# Minibinder mutations against tetratricopeptide repeat protein 24-like

The target is tetratricopeptide repeat protein 24-like from Eupercaria.

Target sequence: MASDASPSGDGEVKVRRRSEERRSEERRSEERRSEERKEVQEAGIEELTSAGHRALQEGRTEDALTCFNHALKAAGQLQDSRVLRACSFNLGAAYVEAGRPQKGLDLLRLAQSGPKADRLPDLQFNLALAHNELGQNQQAAAYFLQAAQLYRSQGDGGSEGDACMELSRCYSRVQVRTGTRNRT

Starting binder: MEKQAIEVLLRGLEFAIGDQEEFERFVESLKALGTNQEIIEAQAAKLLKVAKEKGQSENGKPPKFIKL

The predicted pose of the binder on its target:
């Protein structure tokens, strides 16, 4: 039983097994540290997003753009496409609110690239608003219609009403302005 | 699209009932989409018996945002 001088095979096996256990423990420790870093980053993104919402509620649109831009940049450092798309969604919405619809549309299309984006009525609604501000009435109407139908299927009558109001304006606003030409 | 838009706007008249300008805009849109006048009038008459308690914004609606 004097195993401190184990046959070379047995001694090396024990050393390799202990080394493999140490490497396994190091991987689990690094995985915990990585998860902790992601949680801190997500909390920071949530704080920036909340600050952006408050700025909008207070009418400080440029401050909101700054907050949402910082959130998007932080999300870009995360390897979580769900968070990235949510931040792109909010920044895109903020650009639409700020009267910068082309930038808004570009960012909203990034959110649109995700799975099941065609089932998100808020995304369809914001895409419609961006197209509407760009004077693209047919595209806006199509998105407002999708949003209204999705809001109805989800039982959100308030948002359904909003989408219906905007949909009616797409048809009426173009008709009321002189020079309407049956396009877009 | 036109049939779906007609159905959405016919239902949506209830959202405009408290604002004559919005109500007329919905009717104009339904007519522009080719909706039969009698169908529009029947729906409008049905909805006008409902209370006019739904206020309507005269400005466009704000974008939606996600809370994280």

All structures and binding outcomes here are computed predictions, with no measurements behind them.

## L33→I, E58→S and K61→Q

This triple loop mutant leaves predicted affinity about the same. The model cannot place the binder reliably with or without the mutations, so there are no contacts to compare. The starting sequence remains the working design.

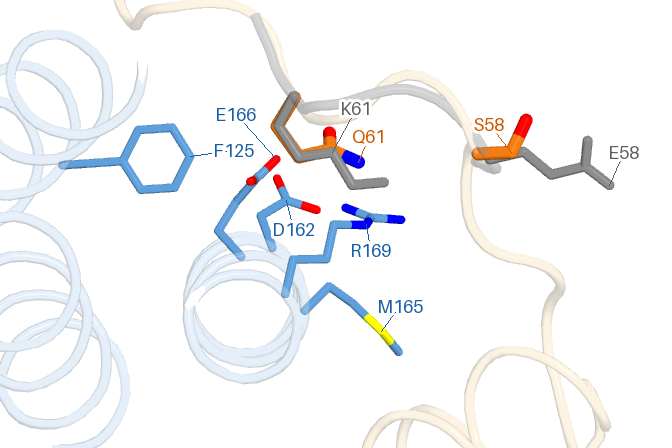
Binder E58→S and K61→Q near target F125, D162, M165, E166 and R169, with old side chains gray, new ones orange and target residues blue. Only one of the repeated predictions is pictured each time, with dashes for its possible hydrogen bonds; the text follows the consensus of the predictions, so the two can differ.

## P62→H

Predicted affinity rises sharply, and this mutant becomes the working design. The binder now takes a defined position, with loop residue H62 resting against target E97 and hydrogen bonding to it. Histidine can donate a hydrogen bond to a carboxylate, which proline cannot. Removing proline's backbone constraint may also help the loop fit.

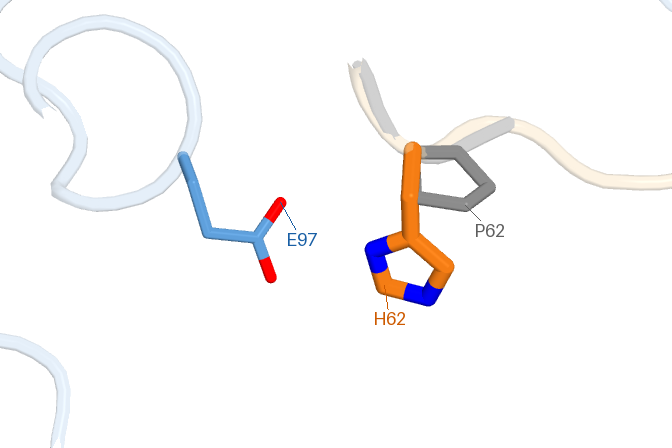
Binder P62→H beside target E97.

## L33→F and L68→I

The pair gives a predicted loss and is dropped. Loop residue 33 keeps its contact with target Y171, while the terminal I68 reaches beyond target T49 to I45, A86 and C87. Binder L9 gains target Y171, but binder V8 loses target L167 and binder S29 loses its hydrogen bond and packing with target S168. These losses may outweigh the added contacts.

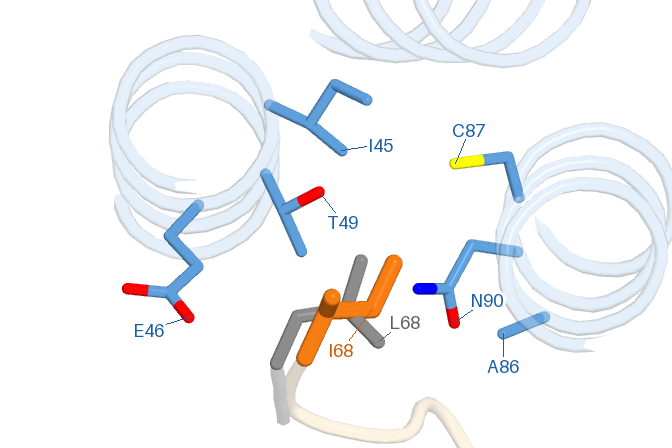
Binder L68→I among target I45, T49, A86 and C87.

## A32→Q and P63→Q

Predicted affinity holds steady, so the working design stays. In helix 2, A32 only grazes target Y171, whereas Q32 hydrogen bonds to target Q175. Loop residue Q63 keeps proline's contacts with target A93, V96, E97 and L129 and adds hydrogen bonds to E97 and N126. The new bonds may only repay the cost of taking polar groups out of water.

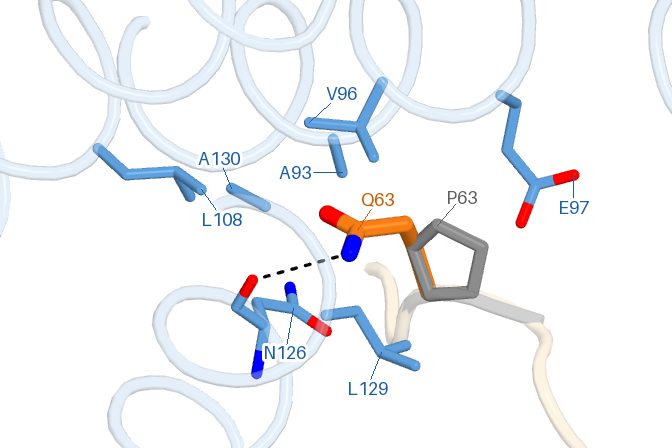
Binder P63→Q among target A93, V96, E97, N126 and L129.

## V8→L, L9→G and L68→Y

This mutant is far less likely to bind, by the model, and is discarded. In the working design, helix 1 residues V8 and L9 together cover target L145, Q149, L167 and S168, and binder L68 meets target T49. The mutant has no reliable placement. Glycine removes a hydrophobic side chain and tends to weaken helices, making it a plausible but unisolated cause.

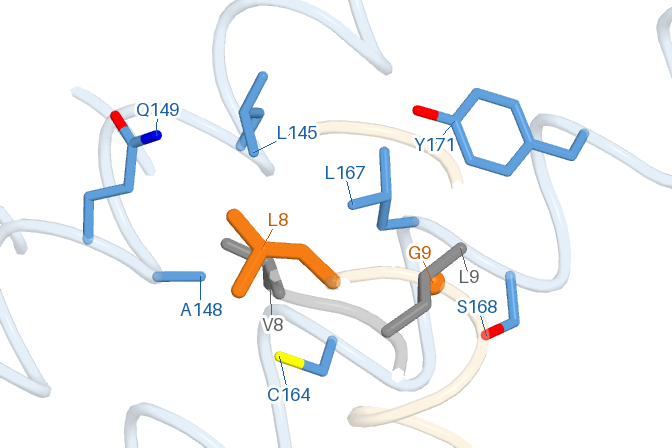
Binder V8→L and L9→G near target L145, Q149, L167 and S168.

## F65→Y

The predicted effect is neutral, and F65 stays. Either ring at this loop position nestles among target H53, L56, F68, N90, A93 and A94. Tyrosine's hydroxyl adds hydrogen bonds to target E97 and the A93 backbone without a net benefit, suggesting that the ring does the main work.

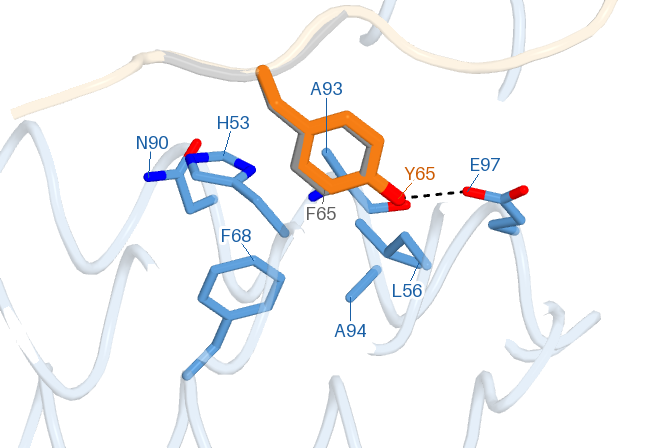
Binder F65→Y among target H53, L56, F68, N90, A93, A94 and E97.

## F26→Y

Predicted affinity falls, so F26 is retained. Both helix 2 rings lie against target C164, M165 and S168, and tyrosine adds a hydrogen bond to the M165 backbone. Binder A32 gains target Q175, while binder S29 loses target Y171. The hydroxyl may be costly to bury on this largely nonpolar patch, or may shift the helix.

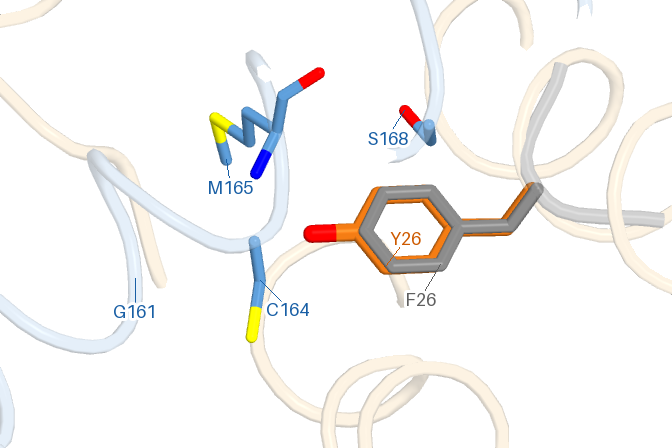
Binder F26→Y against target C164, M165 and S168.

## N59→L

This mutation is predicted to destabilize the complex and is not kept. Loop residue N59 just brushes target D162, while leucine settles against target G161 and M165. Binder V8 and S29 lose target L167 and Y171, respectively, so the new packing may disturb the fit elsewhere.

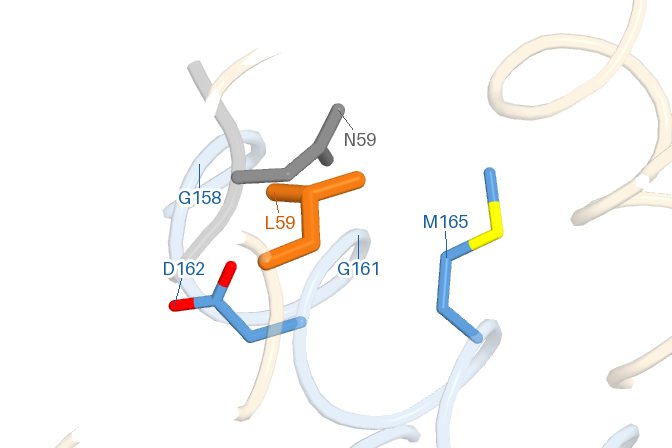
Binder N59→L near target G161, D162 and M165.

## A32→E

The result is a predicted loss, and A32 stays. Alanine makes marginal contact with target Y171, and glutamate only skims target Y171 and Q175. The added charge finds no salt bridge, but these light contacts do not clearly explain the loss.

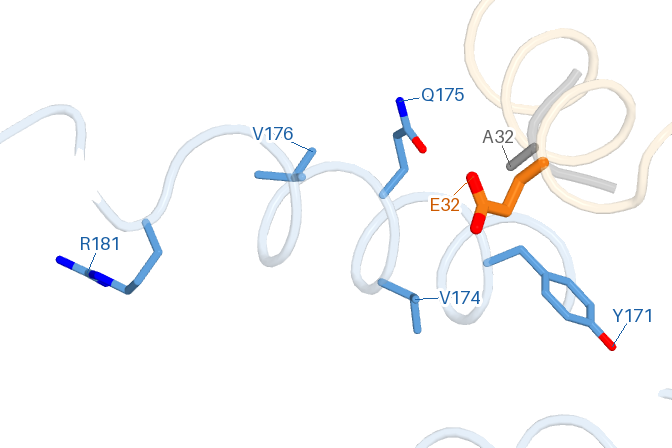
Binder A32→E near target Y171 and Q175.

## F15→K and Q20→R

Predicted affinity falls steeply, and neither mutation is kept. In helix 1, F15 covers target E160, G161 and C164. Lysine trades C164 for target G157 and forms no salt bridge with E160, while binder V8 loses target L167. Residue 20 in helix 2 stays clear of the target in both forms. Losing the aromatic ring is the likelier cause, though it is not tested alone.

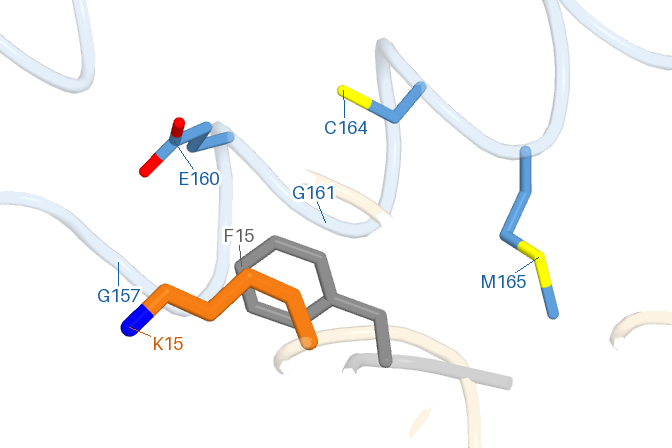
Binder F15→K near target G157, E160, G161 and C164.

## I66→L

Predicted affinity is essentially unchanged, and I66 remains. Both loop residues touch target A86 and F89 and hydrogen bond through their backbone to target H53 and N90. Swapping these hydrophobic isomers preserves both kinds of interaction.

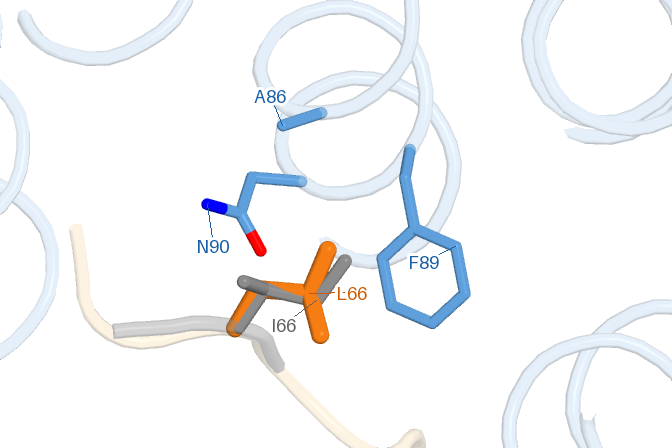
Binder I66→L beside target A86, F89 and N90.

## R11→K, F26→Y and L68→Q

The predicted effect is negative, so the working design stands. K11 in helix 1 still puts a positive charge beside target R152, and Y26 again bonds to the target M165 backbone. Q68 gives up leucine's contact with target T49 for glancing ones with E46 and S50. F26→Y is unfavorable alone, so the other mutations need not be responsible.

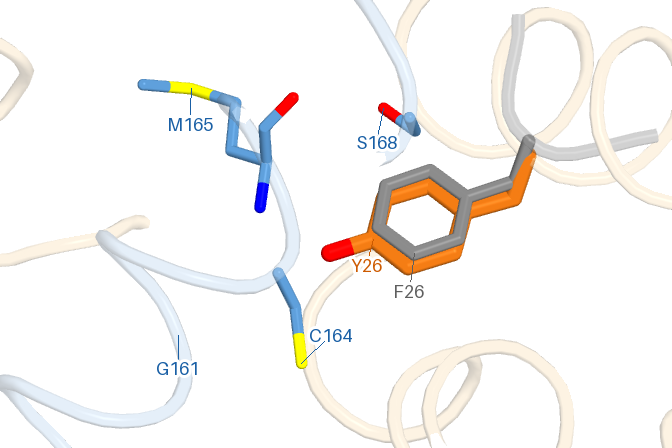
Binder F26→Y beside target G161, C164, M165 and S168.

## F15→S, F26→W and E28→Y

A large predicted loss rules out this combination. S15 keeps only a faint touch on target G161, again removing the ring from target C164. In helix 2, W26 meets the same residues as phenylalanine, and Y28 reaches target Q175 where glutamate grazed S172. Binder K64 also loses its hydrogen bond to target S159. Both mutants lacking F15 fare badly, though each carries other changes.

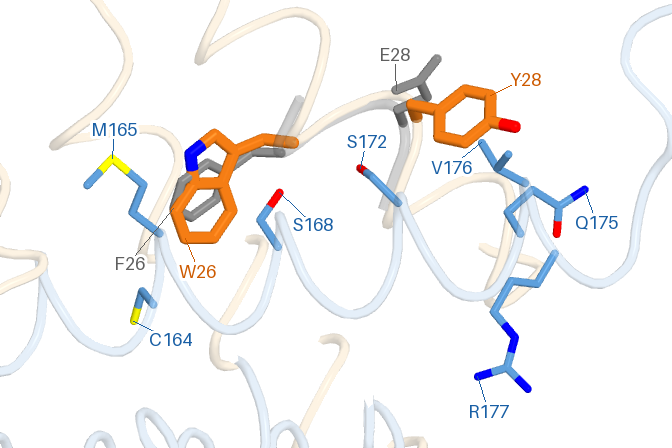
Binder F26→W and E28→Y near target C164, M165, S168, S172 and Q175.

## A5→I, E22→D and S57→G

Predicted affinity rises, and all three mutations enter the working design. I5 in helix 1 keeps alanine's contacts with target L145 and Y171 and extends to L167, plausibly filling that hydrophobic patch better. D22 in helix 2 stays on target M165 but loses glutamate's salt bridge to R169, while binder R25 gains a hydrogen bond to target S168. Loop residue 57 has no lasting contact in either form. No mutation can be credited individually.

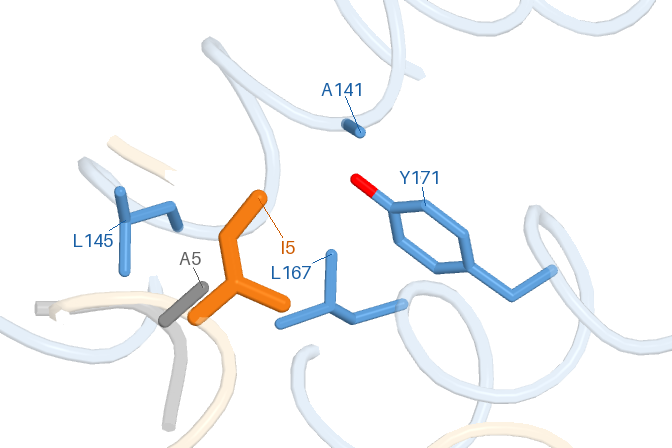
Binder A5→I among target L145, L167 and Y171.

## L9→V and G57→M

The pair is predicted to destabilize the complex severely and is discarded. L9 lies against target L167 and S168, G57 has no stable partner, and the mutant has no dependable binding position. Valine may be too short, echoing the mutant with L9→G, but the loop may also need glycine's flexibility.

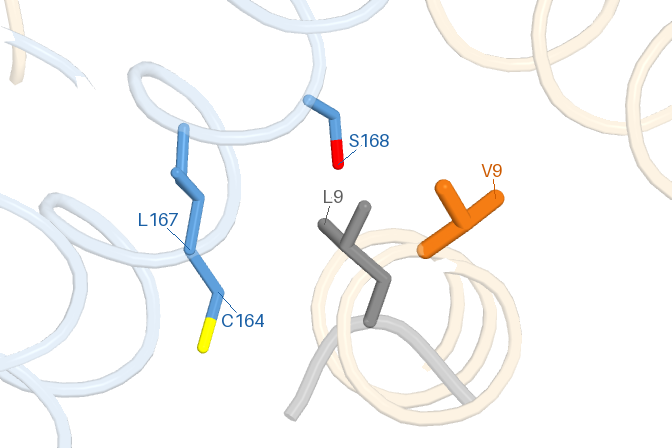
Binder L9→V near target C164, L167 and S168.

## D22→M and R25→W

Predicted affinity drops heavily, so both mutations are left behind. M22 still touches target M165. W25, also in helix 2, keeps contact with target S168, R169 and S172 and removes the like-charge pairing with R169, but loses arginine's hydrogen bond to S168. Binder L68 also loses target A86. This polar stretch may suit hydrophobic replacements poorly.

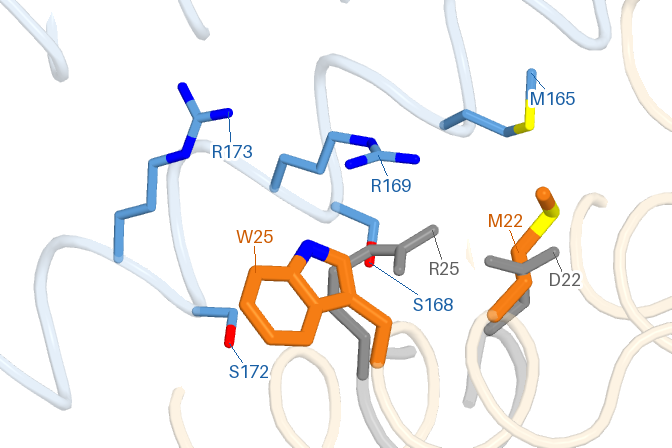
Binder D22→M and R25→W near target M165, S168, R169 and S172.

## S29→E, L33→I and F65→M

By the model, this mutant is much less likely to bind, and it is dropped. Beforehand, binder S29 bonds to the target S168 backbone, binder L33 touches target Y171, and binder F65 fills the site around target L56 and F68. Afterwards, the binder cannot be placed with confidence. Crowding by glutamate or loss of the ring could each contribute.

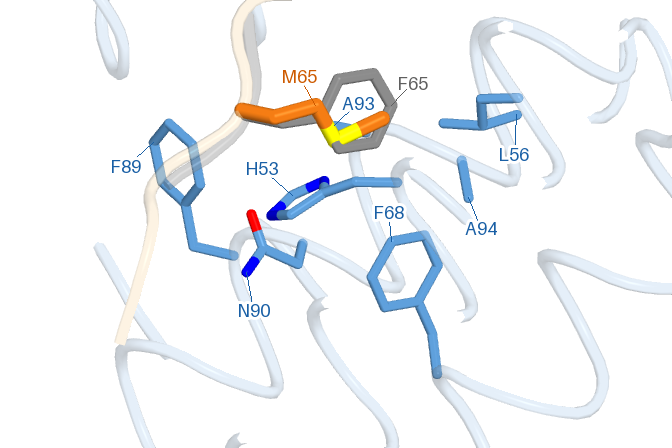
Binder F65→M among target H53, L56, F68, N90, A93 and A94.

## Q43→M and E58→D

The pair gives a large predicted gain and becomes the working design. Loop residue E58 has no stable partner, but the shorter D58 forms a salt bridge with target R169. Residue 43 in helix 3 makes no steady contact in either form. The interface also rearranges: binder I40 and A44 in that helix reach target Y171 and S168, while binder F15 leaves target E160 and G161. Both the salt bridge and the repacking may contribute, and the mutations are not tested separately.

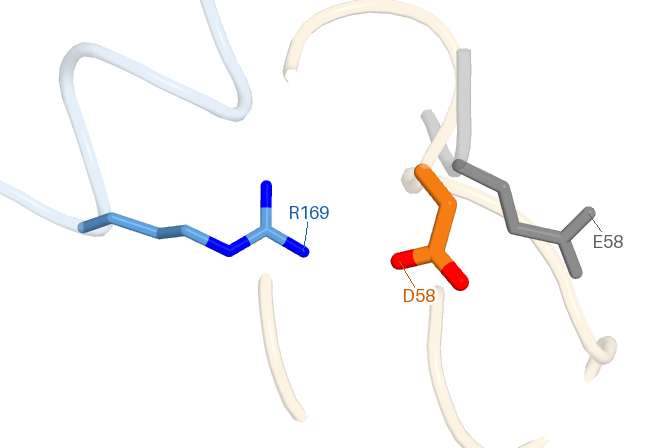
Binder E58→D beside target R169.

## The resulting design and the target's preferences

The best design carries A5→I, E22→D, Q43→M, S57→G, E58→D and P62→H. Its predicted affinity is far above that of the start, and its interface is modelled with confidence.

Final binder: MEKQIIEVLLRGLEFAIGDQEDFERFVESLKALGTNQEIIEAMAAKLLKVAKEKGQGDNGKHPKFIKL

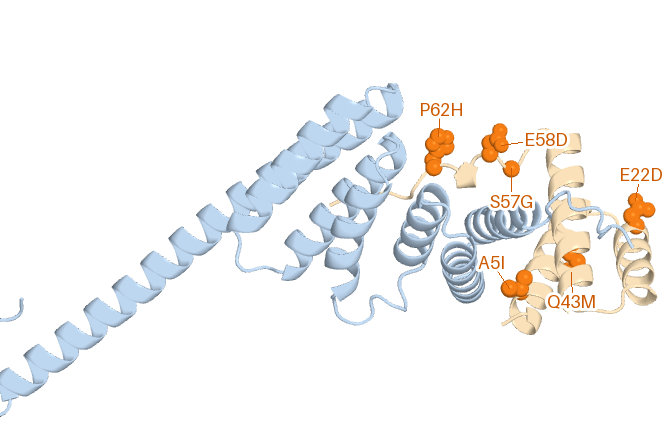
The final complex, with the target pale blue, the binder pale orange and side chains that differ from the start as orange spheres.

The predictions favor hydrophobic side chains along the target's helices. Binder I5, V8 and L9 cover target L145, A148, L167 and Y171. Binder I40, A44, L47, L48 and A51 in helix 3 line target C164, M165, S168, R169 and Y171, largely the surface held earlier by helix 2.

In the binder's tail, the predictions favor histidine at 62 facing target E97, the only gain traced to a single mutation. An aromatic ring suits position 65, and isoleucine or leucine suits 66, whose backbone bonds to target H53 and N90. Opposite charges complete the modelled interface, with binder D58, K64 and R11 pairing with target R169, D162 and E160, respectively.

The predictions argue against F26→Y, A32→E and N59→L, at least in the earlier arrangement. With less certainty, they also disfavor shrinking L9, removing the ring at 15 or 65, and making 22 and 25 hydrophobic together. An extra hydrogen bond or contact is often not enough for a predicted gain, especially when existing packing is lost.